Mutating a minibinder against a DUF5615 protein

The target is a DUF5615 domain-containing protein from Candidatus Woykebacteria: MKFFADENIYKETVDFLREKGFKVNTVGEVGLSSAEDEEVVKYSANNKLILLTLDRRLPDIRFLPKEHSGIIVLRIRPASGEVINKTLLEFIQSNENLDFSNKLIILETNRVRIRST

The starting design is a helical minibinder of 94 residues: MSPKEEAKEVLIRIIKAAGVGEELSLETEDEEIVDLIFEAADALSEPLSRALRIVAINYEILADDDDDDDEDFEYIAEVLEELLEAVEEERRSQ

Predicted complex (target, then binder):
Amino acid sequence: MKFFADENIYKETVDFLREKGFKVNTVGEVGLSSAEDEEVVKYSANNKLILLTLDRRLPDIRFLPKEHSGIIVLRIRPASGEVINKTLLEFIQSNENLDFSNKLIILETNRVRIRST
Amino acid sequence: MSPKEEAKEVLIRIIKAAGVGEELSLETEDEEIVDLIFEAADALSEPLSRALRIVAINYEILADDDDDDDEDFEYIAEVLEELLEAVEEERRSQ
């Protein structure tokens, strides 16, 4: 699994995933700081990365790519790094064989919702 | 009626216009409403089908939040009213 972390994802969470052996690119590292949501989503799709975001609103419907490698929207409470990291790792480990293509995943502390876009 | 409830009422109207739901109300769970929207969208042509699914996903994400989202729900309701008109038109032309 290769991830793309939106600007609002905690550095602690990025570091945690990397320590666990996952490839994580960040918006800042690829020069997309302050980029529009459309550009972030397009980059993630074009580079076959799973987008991690806290964004409660998706890009305008006209701009969401028809093909993408997955979007995980983090809705974890409490929003501490410890709870987020634990919840995210448990999800990833429980779903190692999941095909994330064209899926939007709403990840909560105690449940997961998976929607095909 | 709150902006969230307004958006939910439009979602219910879309489900009914598509002919896939029974006895829906504001008391129906948000997740069930969105599931039914996905069923309705399966019967619609593109790009209407995809637009409806994505707006319903945005509604679902916002509906789980404790924050005051009135402006976001007002926007969603406006988009849903436009989608409802398109659904009604597609159904009449079939």

The target site combines hydrophobic residues (I61, L64, V73, L104, I106) with many arginines, including R56, R57, R111, R113 and R115. The binder lays helix 3 across the hydrophobic patch, while acidic side chains from helices 2 to 4 and a loop meet the arginines. All structures and binding effects here are computed predictions, not experimental findings.

What does I61→L + D64→G do to the starting design? The modelled interaction gets stronger, and this becomes the running best. In helix 3, leucine keeps isoleucine's contacts with target R56, V73 and I106 and also reaches P59 and L104. Glycine gives up a salt bridge to target R113 but removes a negative charge near target E108. Better packing, less repulsion or both could be responsible.

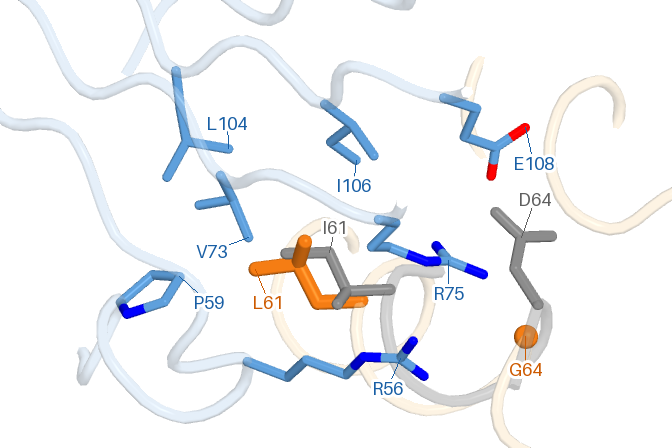
I61→L + D64→G, with old side chains in gray, new in orange, and target residues including P59, L104 and E108 in blue. The close-ups each come from a single predicted structure, whose polar contacts are dashed; a bond that most other predictions lack is treated as absent in the text.

How does A51→L + L61→R + G64→S fare? The modelled interaction gets much weaker, and no reliable placement of the binder emerges. Arginine at binder position 61 would bring positive charge into a hydrophobic patch beside target R56, a plausible cause, though the other mutations may contribute.

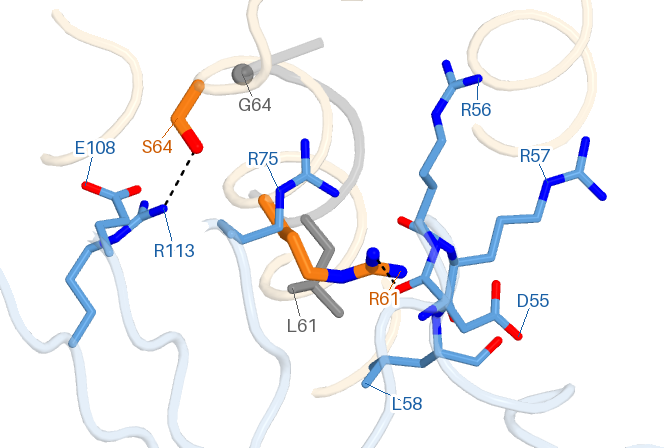
L61→R + G64→S near target R56, R75 and E108.

What follows from D35→E + L61→G? The result is a far weaker modelled interaction, with the binding arrangement left uncertain. Glycine removes the leucine side chain that rests on target V73, L104 and I106, while glutamate lengthens the helix 2 acid paired with target R115. Lost packing is a likely but unisolated cause.

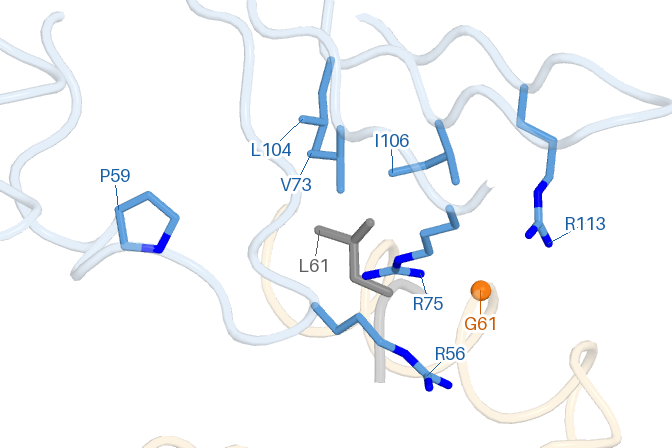
L61→G beside target P59, V73, L104 and I106.

What happens with R50→H alone? The modelled interaction weakens. From helix 3, binder R50 hydrogen-bonds to the backbone of target L64, P65 and T117 and lies against K66. Histidine only grazes this region, probably because it lacks arginine's reach and array of hydrogen-bond donors.

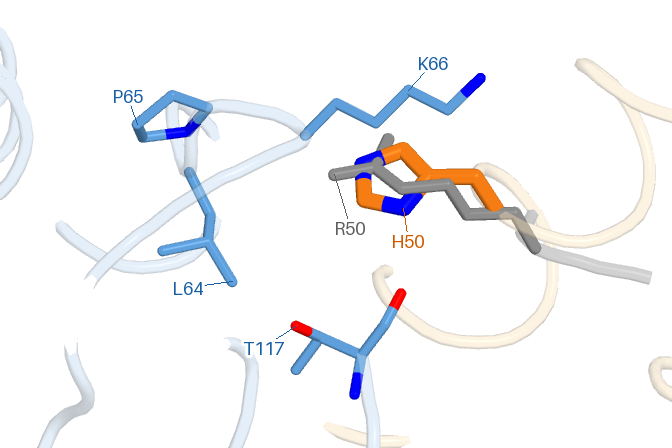
R50→H beside target L64, P65, K66 and T117.

Where does D35→N + R53→F + I54→V lead? It greatly weakens the modelled interaction and leaves no dependable pose. The mutations neutralize the acid paired with target R115, remove the arginine that bonds to the backbone of target S116 and T117, and shorten a side chain touching target I61 and L64. Any of these could matter.

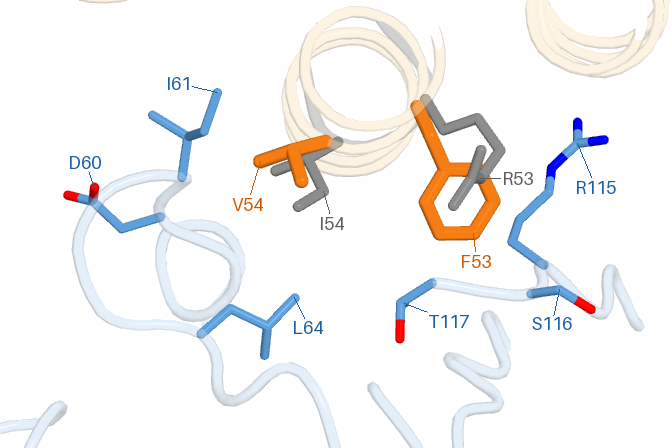
R53→F + I54→V, laid onto the earlier design's pose, near target I61, L64, S116 and T117.

What is the effect of N58→M? The modelled interaction gets much stronger, and the mutation joins the running best. Asparagine at this helix 3 position touches target P59, whereas methionine lies against target D60 and I61. A flexible, nonpolar side chain probably covers this loop better. The gain comes even though binder R50 loses its bond to target T117.

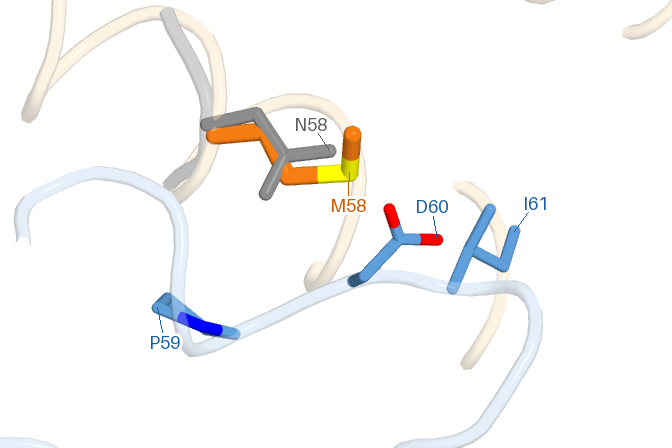
N58→M beside target P59, D60 and I61.

How does P47→D + R50→H + D72→A compare with that design? Its modelled interaction is much weaker. Binder D47 gains a salt bridge to target K66, but histidine loses the backbone bonds to target L64 and P65, and alanine in helix 4 loses the salt bridge to target R57. The new charge pair apparently cannot cover the losses.

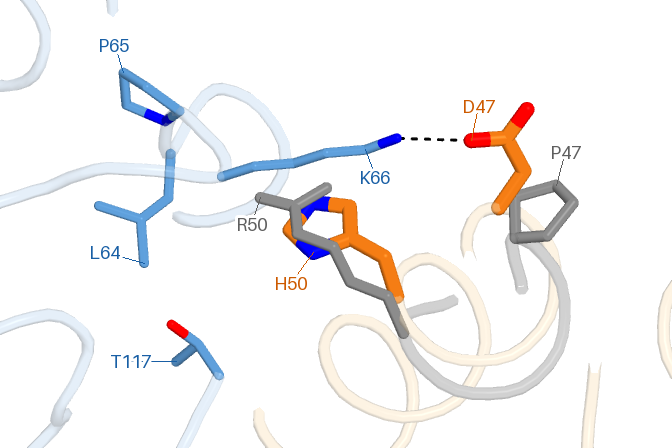
P47→D + R50→H near target L64, P65 and K66.

What comes of R50→V + R53→Q + D69→S? The modelled interaction weakens sharply, and the binder cannot be placed with confidence. Both arginines that bond to the target's backbone are gone, along with a loop acid paired with target R57. Their separate costs are unknown.

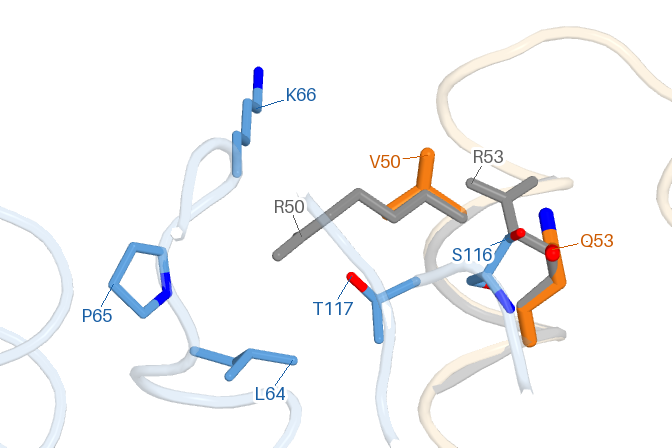
R50→V + R53→Q, laid onto the earlier design's pose, near target L64, P65, S116 and T117.

What does E31→N + L62→I + Y75→H bring? It brings a much weaker modelled interaction. Asparagine in helix 2 loses the salt bridge to target R111, isoleucine only brushes target R56 and R57 where leucine packed, and histidine in helix 4 loses tyrosine's contact with target R62. The cost may be spread over all three places.

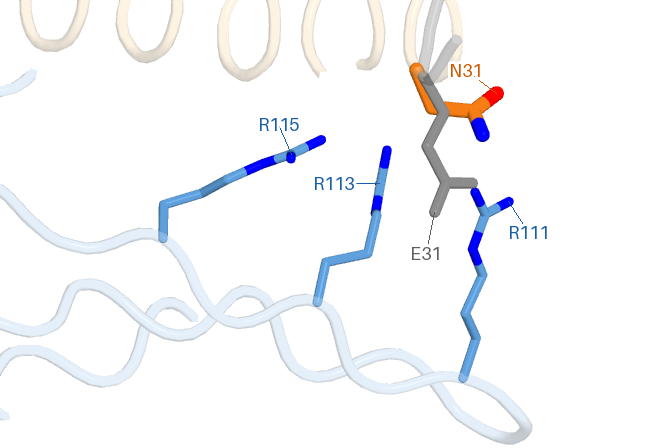
E31→N beside target R111, R113 and R115.

How does the design respond to E31→D + R50→H? The modelled interaction gets far weaker. Aspartate keeps the salt bridge to target R111, while histidine trades the backbone bonds to target L64 and P65 for one to T117. Binder I54, V55 and M58 also lose contacts. Histidine is the likelier cause, given its earlier effect alone.

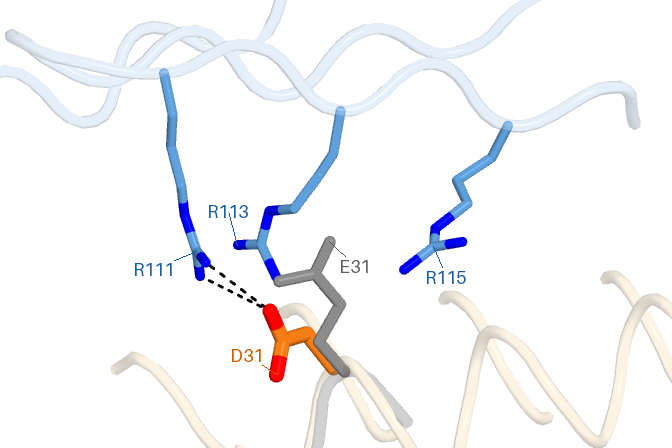
E31→D beside target R111, R113 and R115.

What about E46→D + R50→H? Again the modelled interaction is much weaker. Binder D46 pairs with target K66 and H50 bonds to the backbone of target T117, but the bonds made by binder R50 and R53 disappear. As before, an acid next to target K66 seems a poor exchange for them.

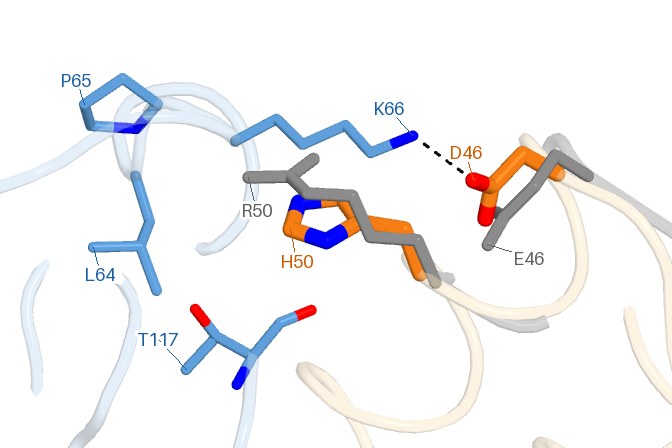
E46→D + R50→H near target P65, K66 and T117.

How does R50→H + A51→E turn out? This pair weakens the modelled interaction greatly. Glutamate finds no lasting partner where alanine lightly touched target I61. Histidine again bonds to target T117 in place of L64 and P65, and binder R53 loses its backbone bonds, suggesting that the disturbance spreads along helix 3.

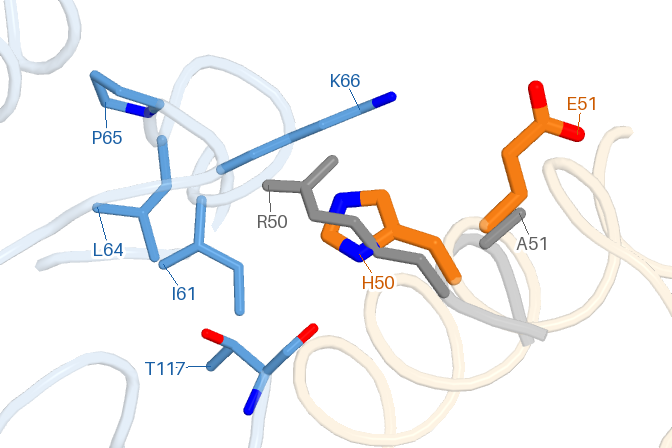
R50→H + A51→E near target I61, L64, P65 and T117.

What results from R50→F + D72→E? The modelled interaction gets weaker. Glutamate preserves the salt bridge to target R57. Phenylalanine rests against target I61, K66 and T117 but cannot supply arginine's hydrogen bonds, so packing alone appears insufficient here.

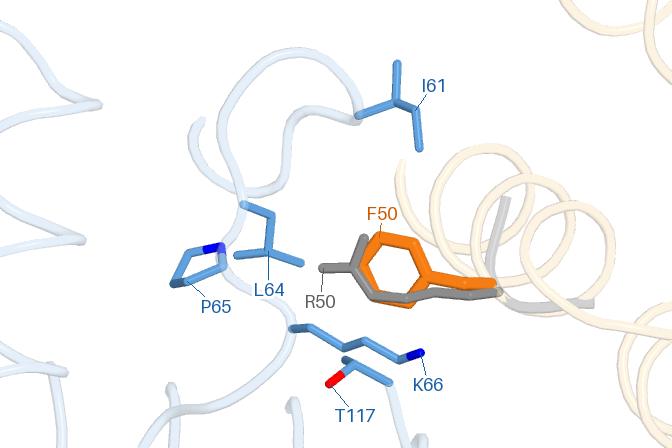
R50→F beside target I61, K66 and T117.

What does E29→P + F38→Q + P47→D do? It strengthens the modelled interaction, and all three mutations enter the running best. Glutamine in helix 2 keeps phenylalanine's contact with target R115 and adds a hydrogen bond to the backbone of target S116. Binder E31 gains a backbone hydrogen bond with target R115, while binder R53 shifts from bonding to packing against target S116 and T117. Binder positions 29 and 47 make no persistent contact before or after, so glutamine is the most visible candidate, although no trial isolates it.

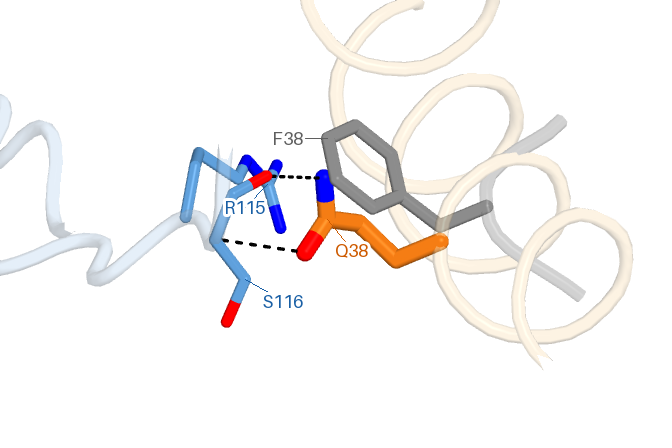
F38→Q beside target R115 and S116.

What happens when E31→D is made by itself? The modelled interaction stays about the same, and the running best keeps glutamate. The shorter acid retains both the salt bridge to target R111 and the backbone hydrogen bond with target R115. This supports the inference that histidine caused the loss with E31→D + R50→H.

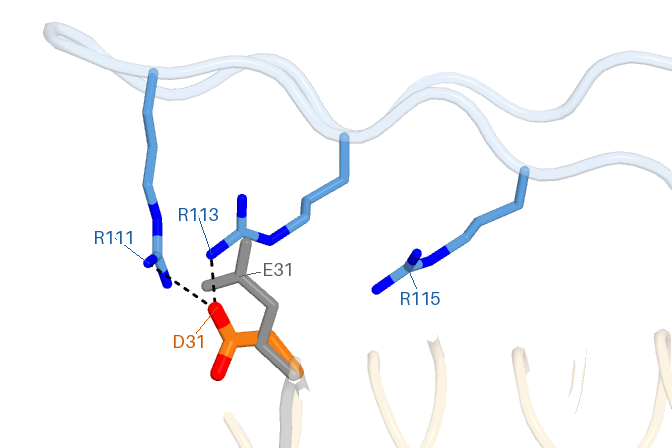
E31→D with target R111, R113 and R115.

How does R53→A + M58→V fare? A far weaker modelled interaction results, without a trustworthy pose. Alanine removes most of the side chain lying against target S116 and T117, and short, branched valine may not reach target D60 and I61 as methionine does. Either or both could explain it.

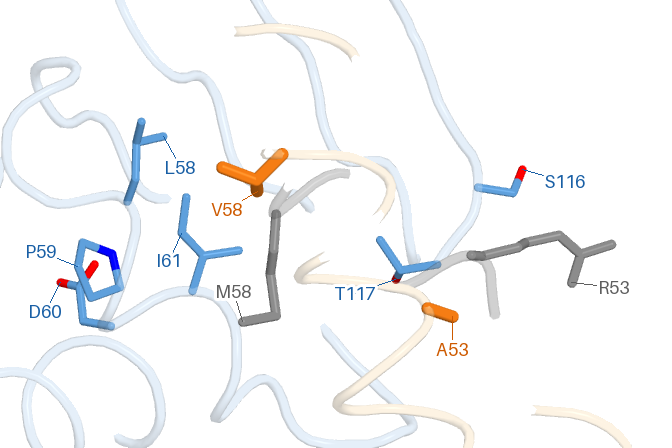
R53→A + M58→V near target D60, I61, S116 and T117.

What difference does Y75→W make? The modelled interaction is essentially unchanged, so tyrosine stays. Tryptophan keeps the contact with target R62 and adds one with target I61. The contacts do not explain why this extra packing brings no gain.

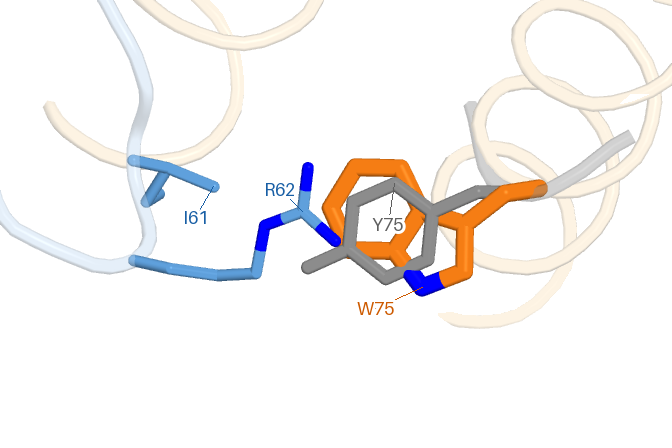
Y75→W beside target I61 and R62.

The best design overall carries E29→P + F38→Q + P47→D + N58→M + I61→L + D64→G, with a confidently predicted interface and a much stronger modelled interaction than the start: MSPKEEAKEVLIRIIKAAGVGEELSLETPDEEIVDLIQEAADALSEDLSRALRIVAIMYELLAGDDDDDDEDFEYIAEVLEELLEAVEEERRSQ

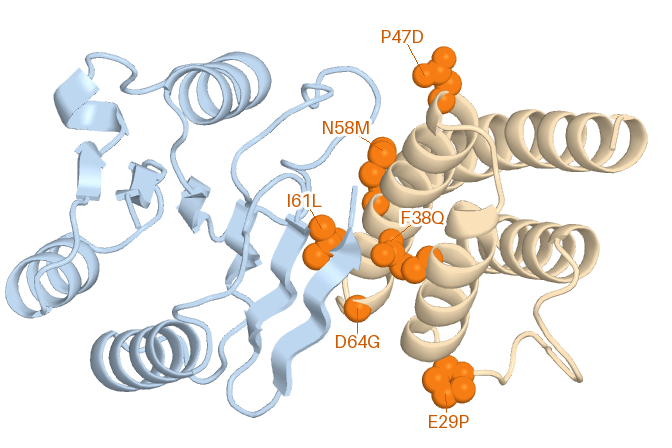
The final complex, with the target in pale blue, the binder in pale orange and side chains that differ from the start as orange spheres.

Against this target, the predictions favor a hydrophobic face on binder helix 3, built from I54, V55, I57, M58, L61 and L62, with the clearest evidence for methionine at 58. Around it they favor acids facing the target's arginines, at binder positions 31, 35, 60, 65, 67, 69 and 72, though several are never varied. Binder position 50 does best as arginine, which reaches the backbone of target L64 and P65. Arginine at 53, glutamine at 38 and glycine at 64 also appear suitable, on the evidence of combined mutations. Either acid serves at 31, and tyrosine or tryptophan at 75.

The predictions disfavor replacing binder R50, even when a salt bridge to target K66 is added. They also disfavor combinations that put a charge or glycine at binder position 61, shorten the side chains at 53 and 58, or remove the acids at 31, 35, 69 or 72.